The target was a recombinase from Bacillota, possibly a single domain of the protein.

Target sequence: MERITEKDSSGRWSIPSEQNEAAAARLAAFENAYERLIARQSEIAAKMEALKAQGKQKTAQFRELFGEKLMNQNTLALWETYGVR

Starting minibinder sequence: SEEEEEEEEDLREFIRLILRFIIEMFFAMLRIIIRLYREQREEAAGKDEEAREEIRNQFRQKLQRAFRNYIRQIKELREEVLDAVEEEAEEKKQ

Folding the sequences together gives this model.
Amino acid sequence: MERITEKDSSGRWSIPSEQNEAAAARLAAFENAYERLIARQSEIAAKMEALKAQGKQKTAQFRELFGEKLMNQNTLALWETYGVR
Amino acid sequence: SEEEEEEEEDLREFIRLILRFIIEMFFAMLRIIIRLYREQREEAAGKDEEAREEIRNQFRQKLQRAFRNYIRQIKELREEVLDAVEEEAEEKKQ
């Protein structure tokens, strides 16, 4: 993926005017991916609570959801480390 | 009984999965730390001292965030294990 943003001599980031549409599309793609990930984490939490309420914490279904939750947490943590969120 | 043995095996499998995740997260954190160190060295090459100091400050901030995130995840894994063990103990009382 080629960089769109440029850094001036004062350290400010900017977008060349001819790249405004491409920059908006890329930012929207990142924001949509982030929102999907957050929504999935909420969905996983709800499914895990439902299984707990049914006494099904030890099932393969619960373990698969828990594994996915942890993997998604790692993705979010990486973005936080680099300051993206 | 066979049913009790199966439930104990399921709990052991859950604990093994959590332990595997802890180990994988530890090595993932190590890879991130090594990458951050390499990135700061590459960025600092050829820079004056003022620029190098700012690069070191950014590196330290990234390390702090990575470490805090790792500790937060470990605490969550610990709580899930404790919750599963407590649930198993309460079921056996009934």
């Amino acid at each position: 993926m080629e960089r769109i943003t440029e850094k001036d001599s004062s350290g400010r980031w900017s977008i060349p005017s001819e790249q405004n549409e491409a920059a908006a599309a890329r930012l929207a793609a990142f924001e949509n991916a982030y929102e999907r990930l957050i929504a999935r984490q909420s969905e996983i939490a709800a499914k895990m609570e439902a299984l707990k309420a049914q006494g099904k914490q030890k099932t393969a279904q619960f373990r698969e959801l828990f594994g996915e939750k942890l993997m998604n947490q790692n993705t979010l943590a990486l973005w936080e480390t680099y300051g993206v969120r | 009984s066979e049913e009790e043995e199966e439930e104990e095996e399921d709990l052991r499998e859950f604990i093994r999965l959590i332990l595997r995740f802890i180990i994988e997260m530890f090595f993932a954190m190590l890879r991130i730390i090594i990458r951050l160190y390499r990135e700061q060295r590459e960025e600092a090459a050829g820079k004056d001292e003022e620029a190098r100091e700012e690069i070191r400050n950014q590196f330290r901030q990234k390390l702090q965030r990575a470490f805090r995130n790792y500790i937060r995840q470990i605490k969550e894994l610990r709580e899930e294990v404790l919750d599963a063990v407590e649930e198993e103990a309460e079921e056996k009382k009934q």

Nothing was tested at the bench, and all structures and effects on binding are a model's predictions.

The first step made D10E in helix 1 of the binder, and neither the variant nor the parent sequence, here the starting design, was predicted to bind better than the other. The mutation lengthened an acidic side chain while keeping its charge. Neither sequence could be placed reliably on the target, so no contacts could be assigned.

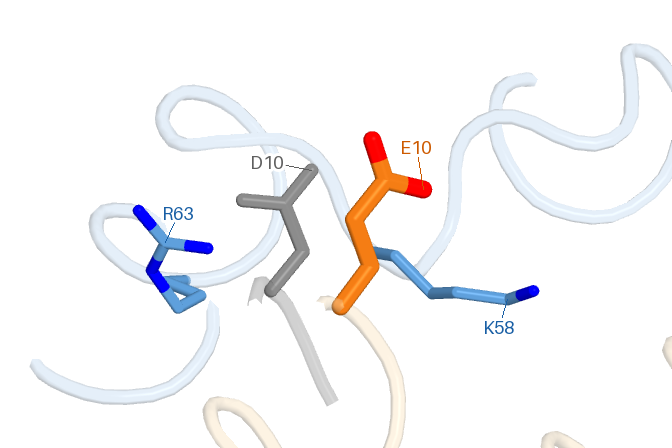
Binder mutation D10E is shown with the old side chain in gray, the new one in orange, and target residues K58 and R63 in blue. Each close-up shows one of several predicted models, with close polar atoms joined by dashes; the text goes by what most predictions agree on, which may be fewer bonds.

E80I/E88F, in binder helix 2, was predicted to weaken binding. Both mutations exchanged a negative charge for a hydrophobic group. The binding mode remained uncertain, and the decline could not be traced to a contact or to either mutation alone.

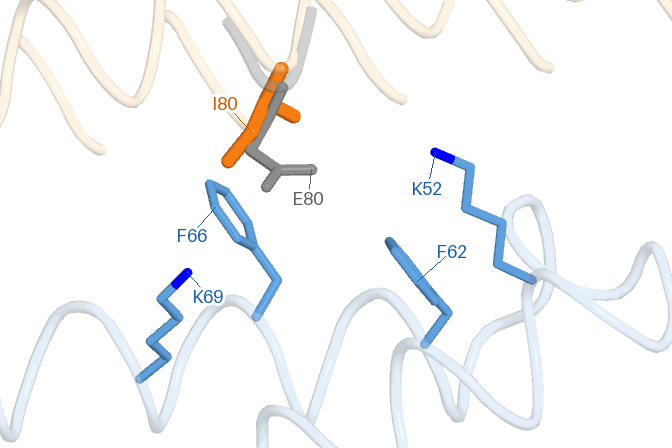
Binder E80I is shown with target K52, F62, F66 and K69.

E91W was evaluated next, and its predicted effect was neutral. A large aromatic ring near the end of binder helix 2 offered more surface for burial, but no defined interface emerged. The parent sequence was retained.

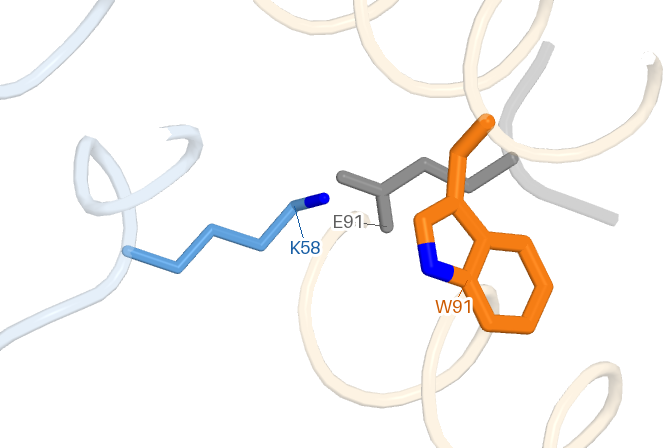
Binder E91W is shown with target K58.

I55V was classed as neutral for predicted affinity. The mutation slightly shortened a branched hydrophobic side chain in binder helix 2, and the valine made no persistent contact with the target.

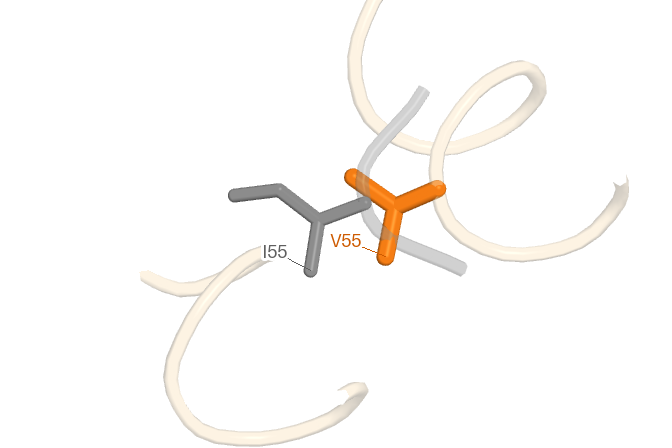
Binder I55V is shown, with no target residue near enough to draw.

Between N69F/D83N and the parent sequence, the better predicted binder was the parent. The pair replaced an amide with an aromatic ring and removed a negative charge, both in binder helix 2. Neither sequence had a dependable placement, leaving no contacts to explain the difference.

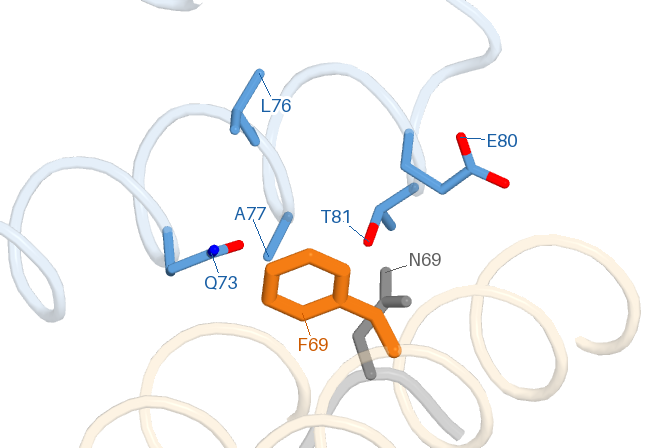
Binder N69F is shown with target Q73, L76, A77, E80 and T81.

L17I left predicted binding about as it was. The mutation moved a branch point in a hydrophobic side chain of binder helix 1, and the position of the binder on the target stayed unresolved.

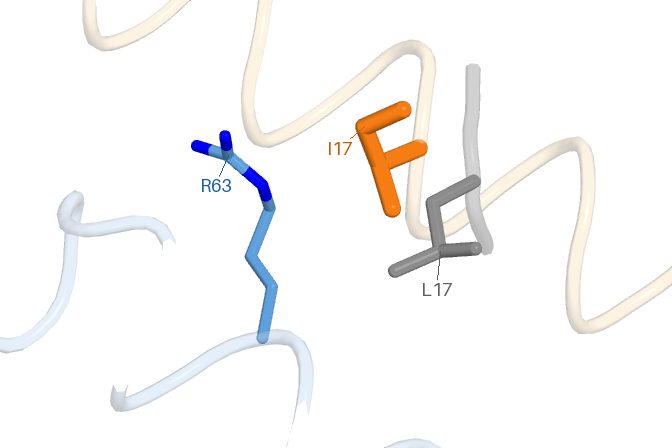
Binder L17I is shown with target R63.

For I32W, the computed effect on binding was unfavorable. Tryptophan added considerable bulk to binder helix 1, but with both complexes poorly defined, the cause could not be identified.

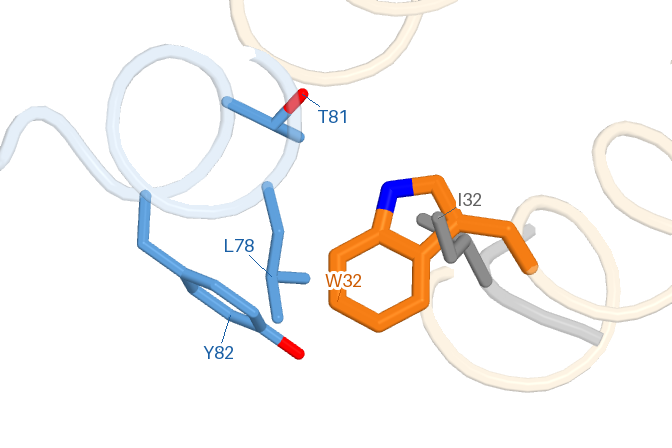
Binder I32W is shown with target L78, T81 and Y82.

R65I was classed as strongly enhancing predicted affinity. Where the arginine-bearing parent had no reliable binding mode, the variant settled on the target with I65, in binder helix 2, packed against target A77 and E80. A compact hydrophobic side chain probably suited the small methyl group of A77 and the aliphatic part of E80 better than a long, flexible, charged one. The variant became the parent sequence.

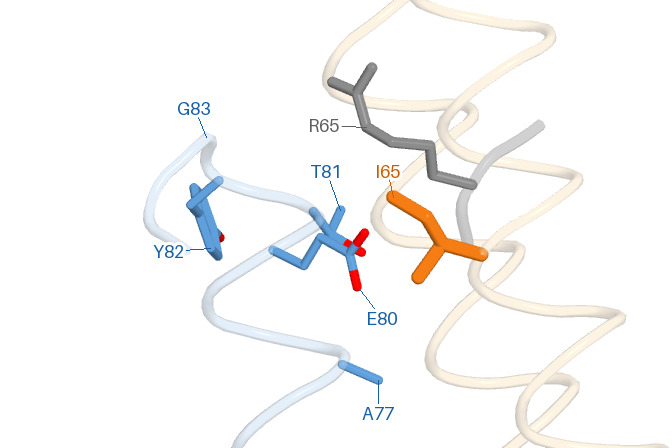
Binder R65I is shown with target A77, E80, T81, Y82 and G83.

Of E8L/E88Y and the new parent sequence, the parent was predicted to bind far better. Binder E88 had packed against target K58 and formed a salt bridge with it, while binder E8 had only grazed that loop residue. Neither replacement kept a stable target contact. The binder shifted, bringing its D10 against K58 and its E13 and L17 against target R63, while its F14 left R63 and its I18 and I22 left target L70. This wider loss of packing may have mattered more than the salt bridge, and the two mutations were not separated.

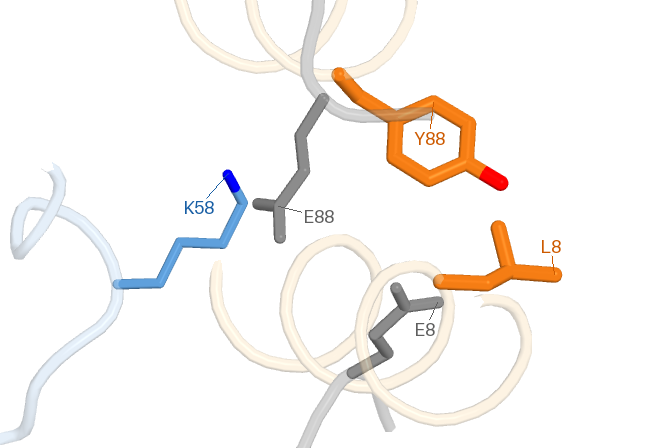
Binder E88Y and E8L are shown with target K58.

E79Y, in binder helix 2, was predicted to weaken binding. Glutamate and tyrosine both made only marginal contact with target K52, so local contacts did not account for the result. The binder nevertheless moved: its F14, L17 and L36 gained packing on target F62, R63 and T81, respectively, but its I18 and I22 lost target L70 and its M29 lost target A77. The new contacts apparently did not compensate.

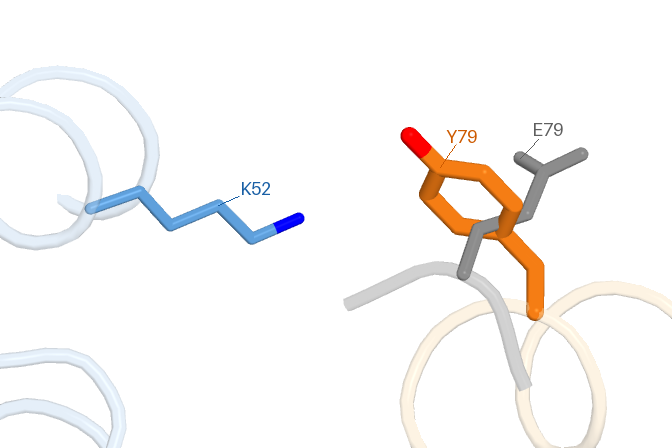
Binder E79Y is shown with target K52.

R68L/R72T was evaluated, and the prediction was strongly unfavorable. In binder helix 2, R68 had formed a salt bridge with target E80, and R72 had lain against target Q73. The shorter, uncharged replacements held neither contact. In the shifted complex, binder E39 reached target Y82, but binder L11 left target K58 and binder I18 and I22 again left target L70. One or both arginines may have helped hold the helices in register, so the benefit seen at position 65 did not extend to removing these neighbors.

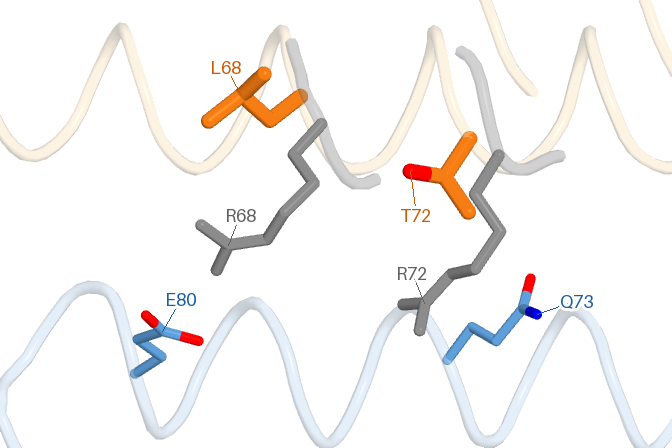
Binder R68L and R72T are shown with target Q73 and E80.

I22P was classed as sharply reducing predicted affinity. The isoleucine had packed against target L70, and with proline the binder no longer had a reliable placement. Proline lacks a backbone amide hydrogen and tends to kink helices, so it probably disturbed binder helix 1 as well as removing a hydrophobic contact.

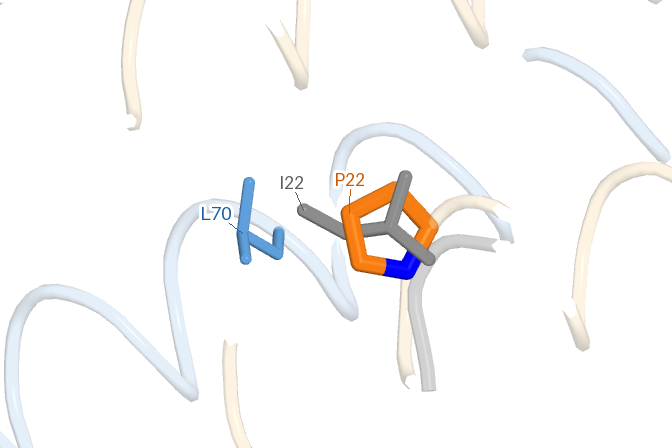
Binder I22P is shown with target L70.

Compared with F14I/E80T, the parent sequence was by far the better predicted binder. Binder F14 had packed on target R63, whereas I14 met target K58. Binder E80 had packed on target M48 and F66 and formed a salt bridge with target K52, although it lay near the like charge of target E49. T80 touched target F62 and F66 instead. Binder I18 also lost target L70, and binder V81 and A84 lost target F66 and Q57. Either the missing aromatic ring or threonine's short reach and low helix propensity could have contributed.

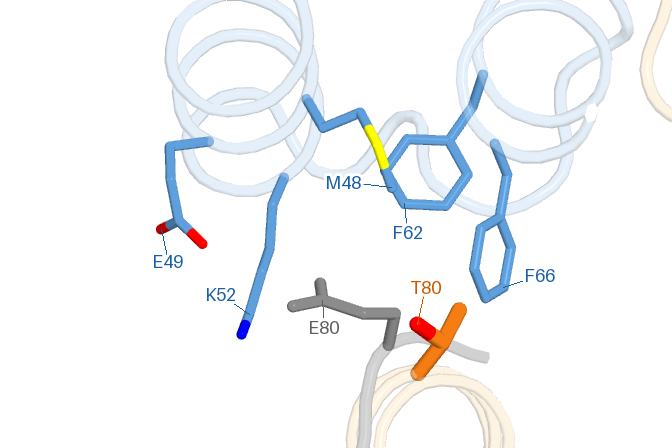
Binder E80T is shown with target M48, E49, K52, F62 and F66.

E80M left predicted binding essentially unchanged. Like threonine, methionine packed on target F62 and F66 and gave up the M48 contact and K52 salt bridge. Binder D83 took over the pairing with K52, while binder I33, V81 and A84 lost contacts. The charge at binder position 80 thus appeared dispensable, which pointed to F14I or to threonine itself in the preceding step. The parent sequence was kept.

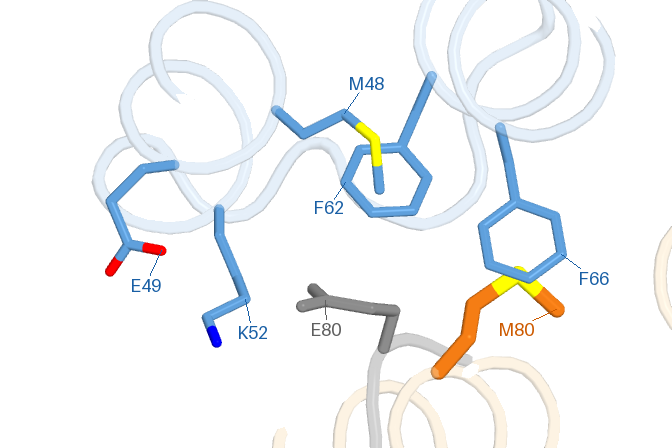
Binder E80M is shown with target M48, E49, K52, F62 and F66.

The computed effect of K62N was neutral. Both lysine and asparagine at this position of binder helix 2 rested against target T81, suggesting that the contact needed neither length nor charge. Binder I32 gained target L78 as binder I33 lost T81, and the mutation was not carried forward.

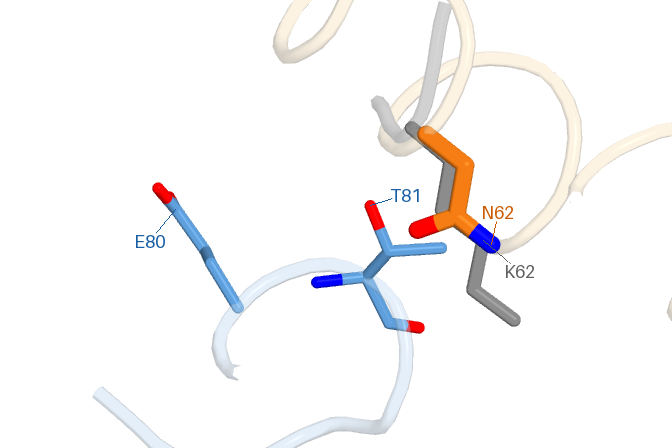
Binder K62N is shown with target E80 and T81.

F21T/M29Y was classed as strongly reducing predicted affinity. In binder helix 1, F21 had packed on target L70, and M29 on target A77 and L78. Neither replacement maintained a target contact. Binder L11 also lost target K58, and binder I18 and I22 lost L70, despite new contacts at target K52, R63 and Y82. Threonine was plausibly too small and polar to cover L70, and tyrosine may have been too bulky for the methionine's site, but their effects could not be distinguished.

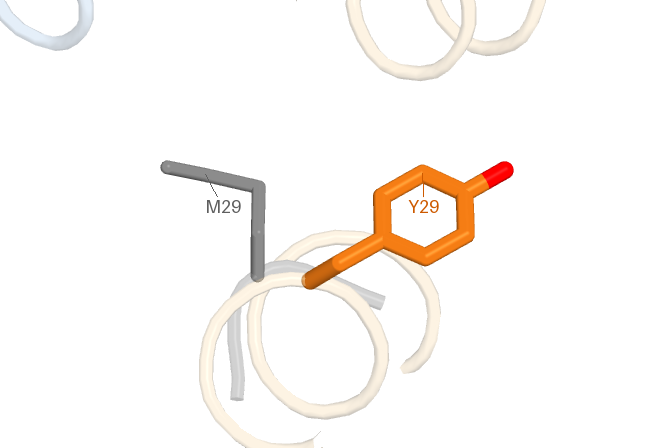
Binder M29Y is shown with the old binder overlaid on the new pose and no target residue near enough to draw.

Of M25S/E76D and the parent sequence, the variant was predicted to bind better. In binder helix 1, M25 had simply packed against target N74, whereas S25 formed a hydrogen bond with it. In helix 2, D76 preserved the glutamate's packing on target F66, salt bridge with target K69 and hydrogen bond to target Q73. Binder E80 also no longer lay close to target E49. A better polar match for N74 and relief of charge repulsion were both plausible explanations, and neither mutation was tested alone. Both entered the parent sequence.

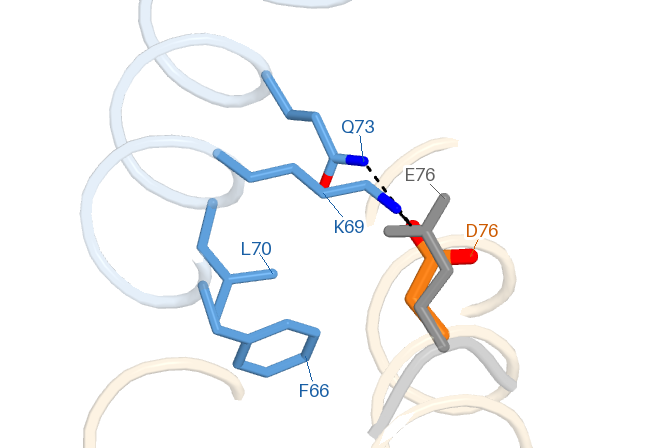
Binder E76D is shown with target F66, K69, L70 and Q73.

E88R left predicted binding about the same, and was not retained. The mutation turned the salt bridge with target K58 into a close approach of two positive charges. Such tolerance suggested that this pairing near the end of binder helix 2 contributed little, and that its loss alone was unlikely to explain the earlier result with E8L/E88Y.

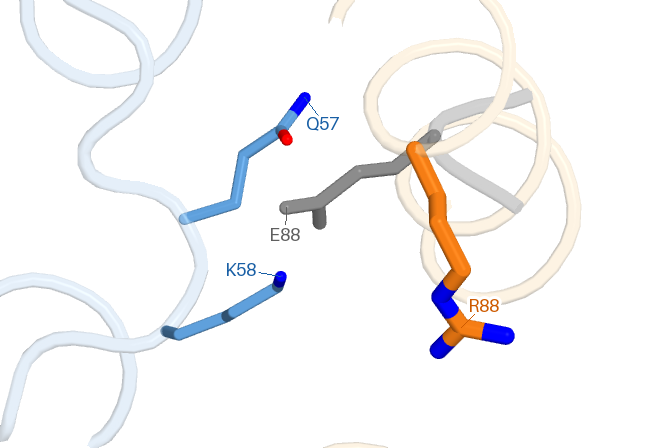
Binder E88R is shown with target Q57 and K58.

L36S was evaluated, and the prediction was favorable. The leucine in binder helix 1 had packed against target Y82, while serine made no lasting target contact. Binder I65, however, gained packing on target T81. Removing bulk at this edge may have let the binder sit closer there, although the contacts did not establish the cause. The mutation was carried forward.

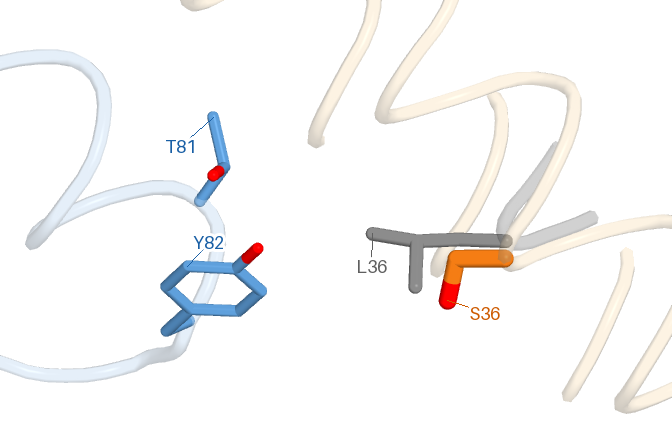
Binder L36S is shown with target T81 and Y82.

The best design combined R65I, M25S/E76D and L36S. It was predicted to bind far better than the starting design, and its modelled interface was well defined.

Final sequence: SEEEEEEEEDLREFIRLILRFIIESFFAMLRIIIRSYREQREEAAGKDEEAREEIRNQFRQKLQIAFRNYIRQIKDLREEVLDAVEEEAEEKKQ

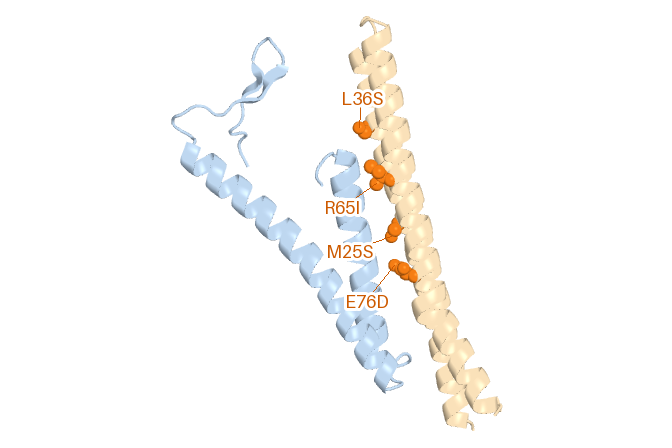
The final complex is shown with the target in pale blue, the binder in pale orange, and side chains that differ from the start as orange spheres.

Overall, the predictions favored a binder that covered two largely nonpolar patches on the target. Target A77, E80 and T81 were well served by a compact hydrophobic side chain at binder position 65, the largest single gain, with binder M29 also on A77. Target F66 and L70 were covered by hydrophobic binder residues: I18, F21 and I22 on L70, and I18, L77 and V81 on F66. Loss of L70 packing recurred among the poorer variants, even when contacts formed elsewhere.

Between these patches, the predictions favored polar partners. Binder S25, N69 and Q73 hydrogen-bonded to target N74, binder Q73 and D76 did so to target Q73, and binder D76 and E80 formed salt bridges with target K69. Of these binder residues, only S25 and D76 came from an improving step, and they arrived together. At the edge by target Y82, serine was preferred to leucine at binder position 36, while binder positions 62, 80 and 88 each tolerated a change of charge.

The predictions argued against proline at binder position 22 and tyrosine at 79. They also disfavored the paired replacements that removed binder F21 and M29, R68 and R72, F14 and E80, or E8 and E88, each of which cost packing on target L70.